# Fitting a minibinder to a Micrococcales sensory transduction regulator

The surface this binder covered on its target, a sensory transduction regulator from Micrococcales, was a largely hydrophobic patch formed by two helices, with acidic residues around its rim. The binder was a helical protein of 63 residues.

Target sequence: MTDPTSLPNFMPSTPDAGPTPNGAAASDAPVRDRILEVLKGLGIEASIDGDGDLEFAIVDDQGTSTTLFARVAEGDLALVRFFGQWQLADPVSPERNERLARCNDLTMQLNIVKLSLVQESLVVSAEHVITPNADLDILVPLSVNHILQSVGFFFQSWLPMDDAPAGPLGDA

Starting binder: MSDRFSPFGDIGLLLMFALLLRAMRASGEERSPRARRVRRFFEVYAARMSPEELERFERRLNA

Predicted complex (target, then binder):
């Protein structure tokens, strides 16, 4: 929630150096605001939750709506964490050790993301160091896509390898 | 990969890039370096699609 009149910009507003060219806009705007602009371009209304995180919903090509968050630590070198939370149910094993092992195994196999068990939920996150040249028009869609694909791999990994029909409880 | 339990796939990524390009066109940035970079990534992912997948993409983009 940055008010332009309050000078909340950590990068002073001298006339900027002509941000036009290439890879990423070299911007002195807060990274959170830059992410908001990308989401706006996607037609996504993001809100700021009580922790100061961006909260937004993504509708996949199956029509399922998923809530994701972006936590931004502004500073000399900004950090961004995109993440989401999914409730665990069948066919995922109820055994904590099995859940943890699967999170660990997939985190080791997949690029960019971390899969964690937080109480009874799966948390999948992608963290980035954001340089002034970072291209958030590319980074935001790719981060969202990596998270959602990784969640899909997690749930799929509990299904039989040969695509056999799931049992009533999906515990095979 | 199997589509059976994938909540998001390459079509969804392609849709996100297409929506960004649409927004940039509406704001007069269609020929900007930003738009060119997004278009490049769109083309990379689009080239991996079958004709059937591209048809599905187009239907969703225009829905």
């Amino acid at each position: 929630m940055t008010d332009p009149t309050s000078l909340p910009n950590f990068m002073p507003s001298t006339p900027d150096a002509g941000p036009t060219p290439n890879g990423a806009a070299a911007s002195d705007a807060p990274v959170r605001d830059r992410i908001l602009e990308v989401l706006k371009g996607l037609g996504i209304e993001a809100s700021i939750d009580g922790d100061g995180d961006l909260e937004f919903a993504i509708v996949d090509d199956q029509g399922t709506s998923t809530t994701l968050f972006a936590r931004v630590a502004e500073g000399d070198l900004a950090l961004v964490r995109f993440f989401g939370q999914w409730q665990l149910a069948d066919p995922v094993s109820p055994e904590r050790n099995e859940r943890l092992a699967r999170c660990n195994d997939l985190t080791m196999q997949l690029n960019i993301v971390k899969l964690s068990l937080v109480q009874e939920s799966l948390v999948v996150s992608a963290e980035h160091v954001i340089t002034p040249n970072a291209d958030l028009d590319i980074l935001v869609p790719l981060s969202v896509n990596h998270i959602l694909q990784s969640v899909g791999f997690f749930f799929q990994s509990w299904l039989p390898m040969d695509d056999a029909p799931a049992g009533p409880l999906g515990d095979a | 990969m199997s589509d059976r339990f994938s909540p998001f796939g390459d079509i969804g990524l392609l849709l996100m890039f297409a929506l960004l390009l649409r927004a940039m066109r509406a704001s007069g940035e269609e020929r900007s370096p930003r738009a060119r970079r997004v278009r490049r990534f769109f083309e990379v992912y689009a080239a991996r699609m079958s004709p059937e997948e591209l048809e599905r993409f187009e239907r969703r983009l225009n829905a």

All structures and outcomes here were predicted computationally and remain untested by experiment. Each step began from the best design so far, and changes were kept only when they improved on it.

## Step 1: Positions 5 and 20

Binder phenylalanine 5 was changed to isoleucine and leucine 20 to lysine. Phe5 had rested on target Phe155 and Gln156, and Leu20, in helix 2, on Val38, Gly41, Leu42 and Asp137. The variant badly underperformed in silico and could not be placed reliably. Burying a charge at position 20 was a plausible cause.

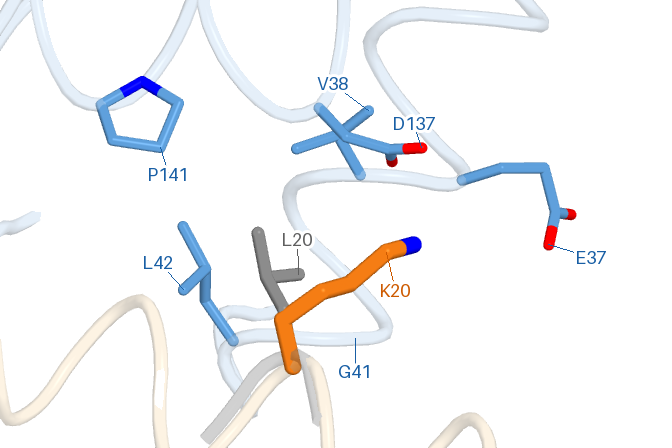
Leucine 20 (gray) to lysine (orange), overlaid on the earlier pose near target Val38, Leu42 and Asp137 (blue). Here and below, any dashes link polar atoms that lie close in one sampled model; a bond that most other predictions lack is treated as absent in the text.

## Step 2: Position 45

Changing tyrosine 45 to phenylalanine removed the hydroxyl from a helix 3 residue lying against target Leu142. The prediction was essentially level, so tyrosine stayed. The binder shifted and Phe45 only grazed Leu142, suggesting that the hydroxyl mattered little.

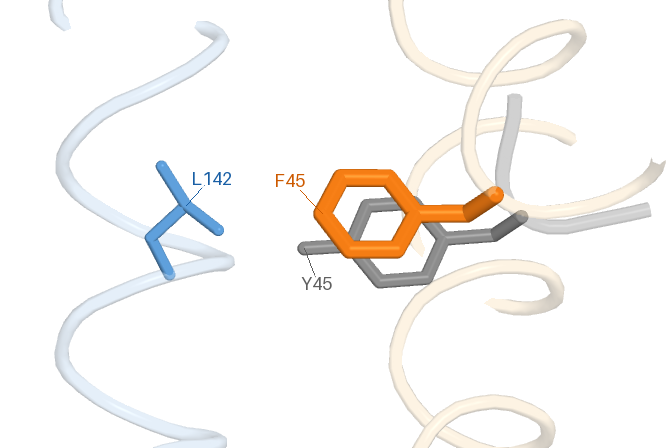
Tyrosine 45 to phenylalanine, beside target Leu142.

## Step 3: Positions 5 and 7

In binder helix 1, phenylalanine 5 went to serine and proline 7 to glycine. Phe5 had touched target Phe155 and Gln156, and Pro7 had touched Gly152. The pair came out ahead in the prediction and was kept. Neither new residue held a lasting contact, so loosening this end may have let the binder settle into its new position.

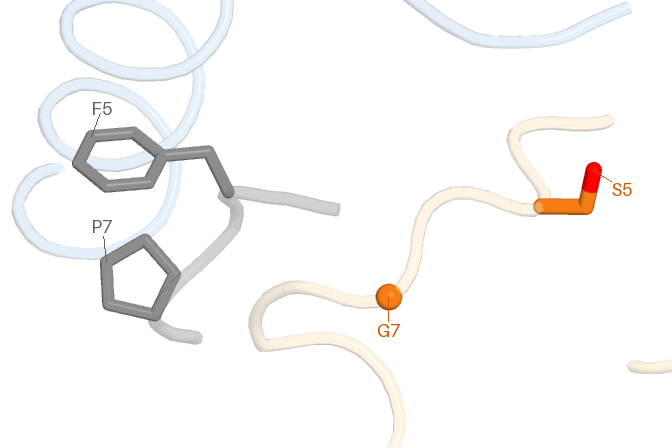
Phenylalanine 5 to serine and proline 7 to glycine, with the old binder overlaid on the new pose.

## Step 4: Positions 13, 20 and 60

This step changed leucine 13 to phenylalanine, leucine 20 to methionine and arginine 60 to phenylalanine. On the target, Leu13 had met Pro141, Leu142 and Asn145, Leu20 the patch around Val38, and Arg60 had formed a salt bridge with Asp61. The result was a far poorer predicted binder, with no dependable placement. Crowding or the missing charge could have contributed.

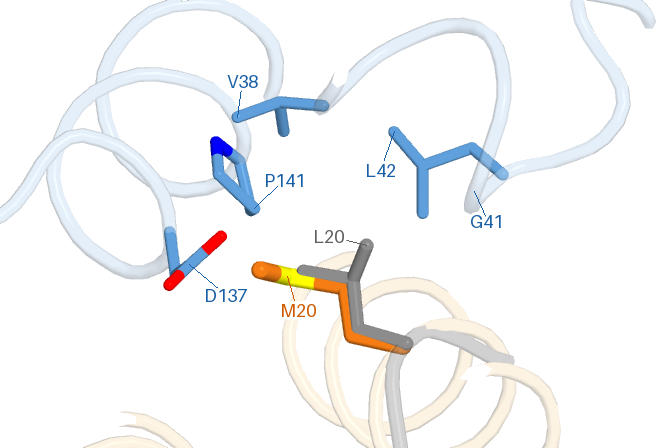
Leucine 20 to methionine, overlaid on the earlier pose near target Val38 and Leu42.

## Step 5: Position 8

Binder phenylalanine 8, which only brushed target Gln149, was changed to isoleucine. The design came out behind in the prediction. The binder moved and Ile8 found no steady partner, perhaps because it lacked the ring's reach.

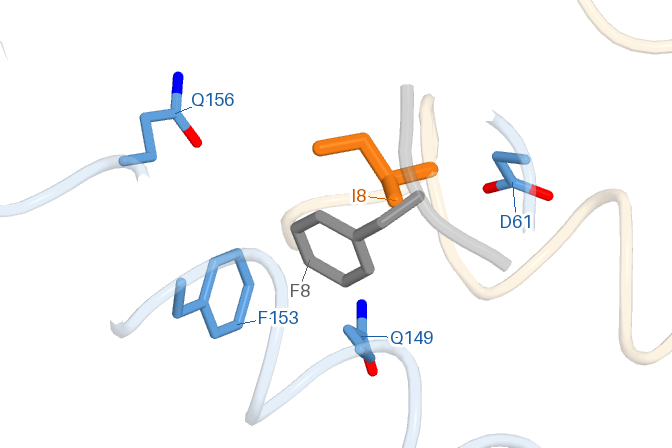
Phenylalanine 8 to isoleucine, near target Gln149, Phe153 and Gln156.

## Step 6: Positions 20 and 41

Leucine 20 went to alanine and phenylalanine 41 to histidine. Leu20 had covered target Val38 and Leu42, while Phe41 reached Ile138 from helix 3. This combination underperformed severely in silico, and its position became uncertain. Both changes reduced hydrophobic surface, so either might have been responsible.

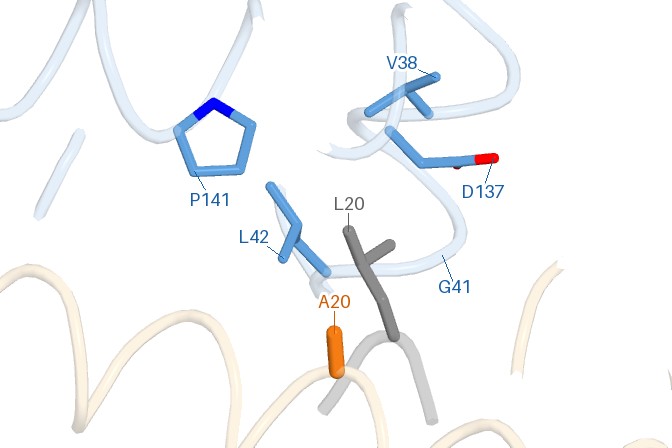
Leucine 20 to alanine, near target Val38, Gly41 and Leu42.

## Step 7: Positions 13 and 16

Along binder helix 2, leucine 13 was changed to glutamine and methionine 16 to lysine. Both had touched target Pro141, with Met16 also against Leu42 and Val144. The variant fell far behind in the prediction. No convincing complex emerged, probably because polar groups are costly to bury against nonpolar ones.

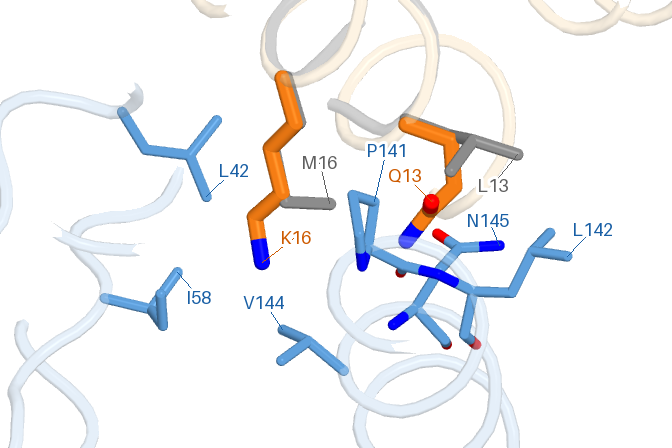
Leucine 13 to glutamine and methionine 16 to lysine, overlaid on the earlier pose near target Pro141 and Val144.

## Step 8: Position 12

Glycine 12, a helix 2 residue without a regular target contact, was changed to leucine. This outperformed the best design so far in silico and was carried forward. In an adjusted pose, Leu12 lightly touched target Ile58 through Asp61, Asn145 and Leu148. It may have filled a gap, and leucine also favors helices more than glycine does.

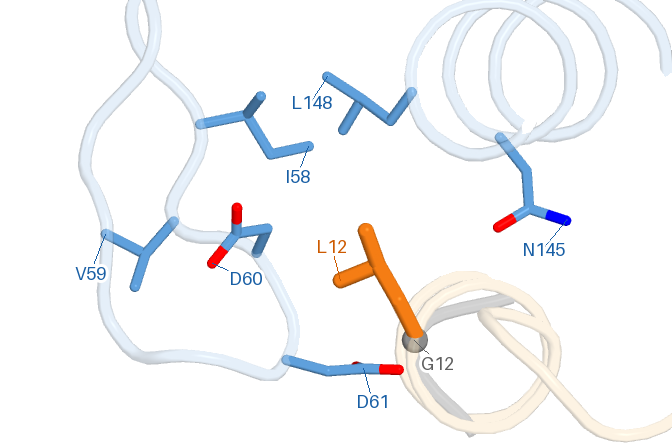
Glycine 12 to leucine, near target Ile58, Asp60 and Leu148.

## Step 9: Position 16

Binder methionine 16, nestled among target Leu42, Pro141 and Val144, went to tryptophan. It made a much poorer predicted binder. Trp16 retained those partners and added Ile44 and Ile58, while binder Phe41 gained target Leu142. However, binder Leu20, Alа23 and Val38 lost target Val38, Gly41 and Asp137, respectively. The large ring seemed to pry the neighboring interface apart.

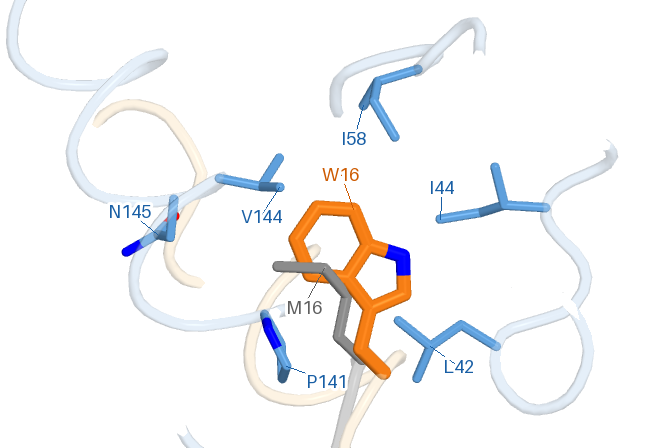
Methionine 16 to tryptophan, among target Leu42, Ile44, Ile58 and Val144.

## Step 10: Positions 13, 20 and 41

The changes were leucine 13 to phenylalanine, leucine 20 to methionine and phenylalanine 41 to leucine. Their target partners had included Leu142, Val38 and Ile138, respectively. The design came out far behind in the prediction, lacking a trustworthy pose. All three remained hydrophobic, which suggested that shape mattered too.

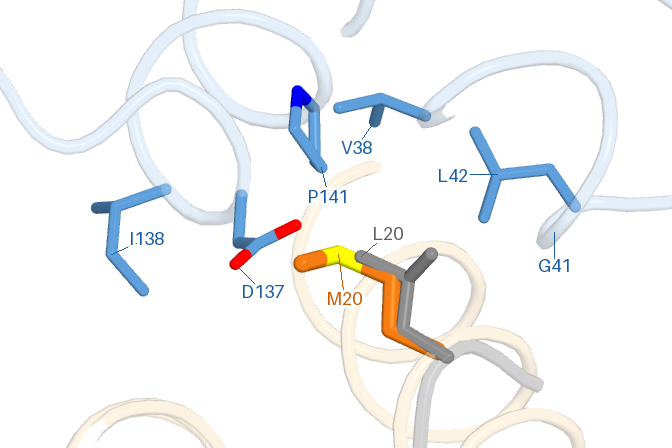
Leucine 20 to methionine, overlaid on the earlier pose near target Val38, Asp137 and Ile138.

## Step 11: Positions 8 and 16

Phenylalanine 8 was changed to methionine and methionine 16 to serine. Phe8 had skimmed target Gln149, whereas Met16 had sat against Leu42, Pro141 and Val144. In silico, the pair underperformed by a wide margin and gave no reliable arrangement. Serine probably left a hollow, although losing the ring may also have hurt.

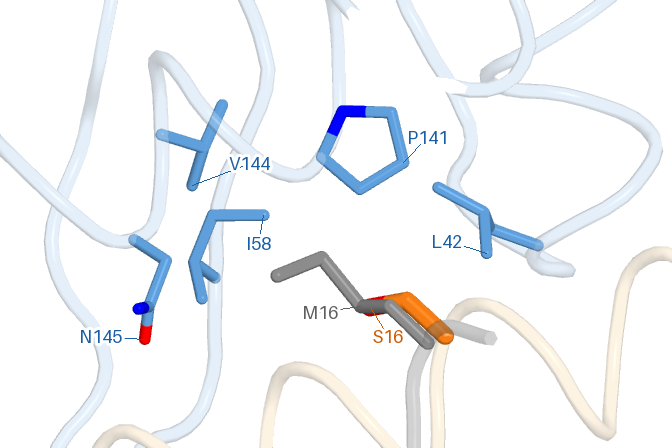
Methionine 16 to serine, near target Leu42, Pro141 and Val144.

## Step 12: Positions 12 and 23

Leucine 12 went to isoleucine and alanine 23 to threonine. Leu12 had loosely bordered the target strand around Val59, and Ala23 had rested on target Gly41. The outcome was a poorer predicted binder. Ile12 met target Asp60 and Asp61, and Thr23 hydrogen-bonded to the Gly41 backbone. Those gains were apparently outweighed: binder Val38 left target Asp137, and binder Arg60 lost its salt bridge.

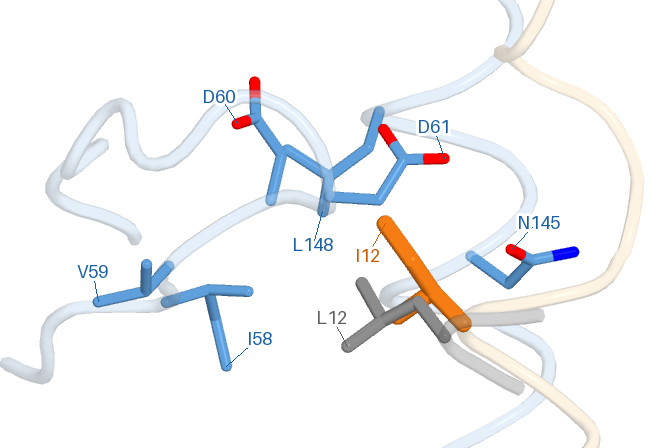
Leucine 12 to isoleucine, beside target Asp60 and Asp61.

## Step 13: Positions 4, 5 and 20

Here arginine 4 was changed to tyrosine, serine 5 to phenylalanine and leucine 20 to glutamate. Only Leu20 had consistently touched the target. The variant finished far behind in the prediction, with no clear placement. Glutamate would have faced both a hydrophobic patch and the like charge of target Asp137, making it the likeliest cause.

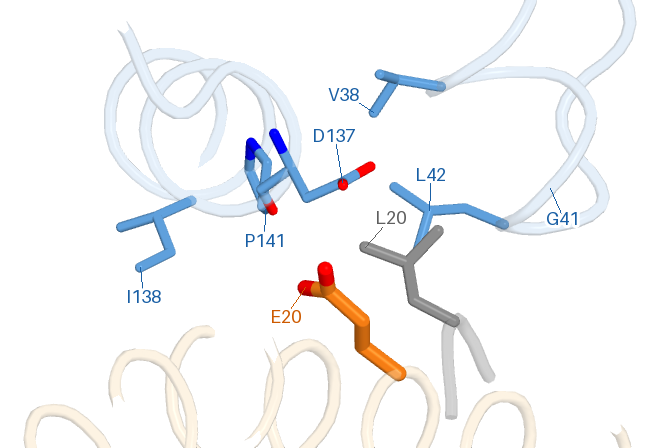
Leucine 20 to glutamate, near target Val38, Leu42 and Asp137.

## Step 14: Positions 5 and 9

Serine 5 went to leucine and glycine 9 to lysine. Ser5 had no stable partner, while Gly9, in a loop, had grazed target Asp61, Asn145 and Gln149. The design underperformed in silico. After a shift, Leu5 reached target Gly152, Lys9 met Leu148 and Gln149, and binder Arg56 paired with Asp61. These added contacts did not explain the decline.

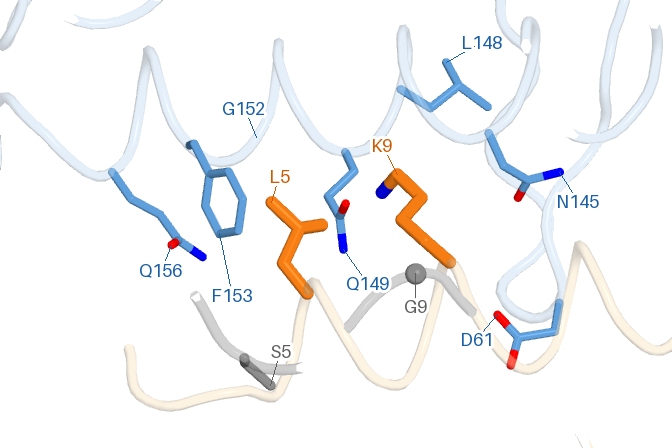
Serine 5 to leucine and glycine 9 to lysine, near target Leu148, Gln149 and Gly152.

## Step 15: Positions 19, 36 and 60

This step changed leucine 19 to arginine, arginine 36 to glutamine and arginine 60 to alanine. Leu19 had touched target Leu42, Arg36 had no steady contact, and Arg60 had paired with target Asp61. Together they gave a better predicted binder, and all were kept. Arg19 still lay on Leu42, Gln36 stayed clear, and the repositioned binder set Ile11, Leu15 and Ala60 against Asp61. That closer fit may have helped, but no single change could be credited.

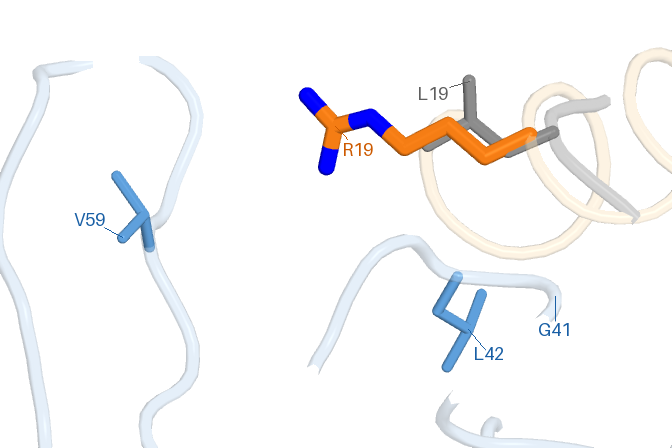
Leucine 19 to arginine, near target Gly41, Leu42 and Val59.

## Step 16: Positions 15 and 19

Leucine 15, against target Asp61, was changed to phenylalanine, and arginine 19, against target Leu42, back to leucine. The pair came out behind in the prediction. Leu19 held on to Leu42 as the binder moved, but Phe15 lost contact. Either the ring's bulk or the lost positive charge might have mattered.

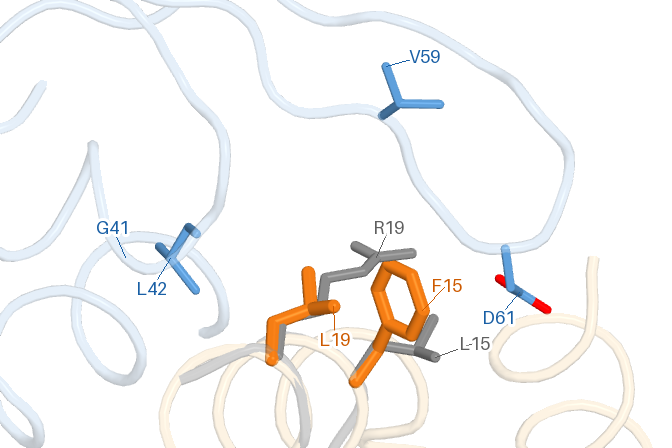
Leucine 15 to phenylalanine and arginine 19 to leucine, near target Leu42 and Asp61.

## Step 17: Position 12

Binder leucine 12, by now seated on target Ile58 and Asp60, was returned to glycine. The reversal underperformed in silico. The pose changed and those contacts vanished, supporting the idea that leucine usefully filled this space.

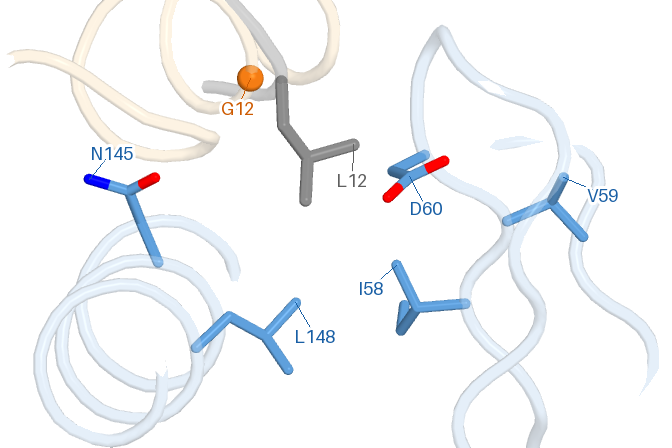
Leucine 12 to glycine, near target Ile58 and Asp60.

## What this target wants from a binder

The best design overall came from step 15 and was a far better predicted binder than the start, with a confidently modelled interface. It carried Ser5, Gly7, Leu12, Arg19, Gln36 and Ala60.

Final binder: MSDRSSGFGDILLLLMFARLLRAMRASGEERSPRAQRVRRFFEVYAARMSPEELERFERALNA

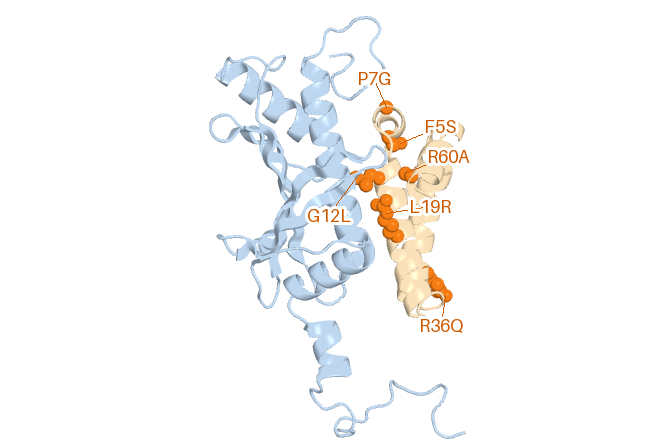
The final complex, with the target pale blue, the binder pale orange and side chains that differ from the start as orange spheres.

The predictions favored a hydrophobic face on binder helix 2, with Leu13, Met16, Phe17 and Leu20 covering target Val38, Leu42, Ile138, Pro141 and Val144, supported by Phe41 and Tyr45 from helix 3. Single changes favored leucine over glycine at 12, methionine over tryptophan at 16, and phenylalanine over isoleucine at 8, where the ring finally lay on target Gly152, Phe153 and Gln156.

Around the rim, binder Arg34 formed modelled salt bridges with target Glu37 and Asp137, Arg37 with Asp135, and Arg56 with Asp61. Binder Asp10 hydrogen-bonded to target Asn145 and Gln149. None of these binder positions was varied.

The predictions also preferred small residues at 5, 7 and 9, and disfavored charged, polar, smaller or reshaped side chains at 13, 16 and 20, though most of that evidence came from combined changes. Extra contacts did not pay off when they came at the expense of this central packing.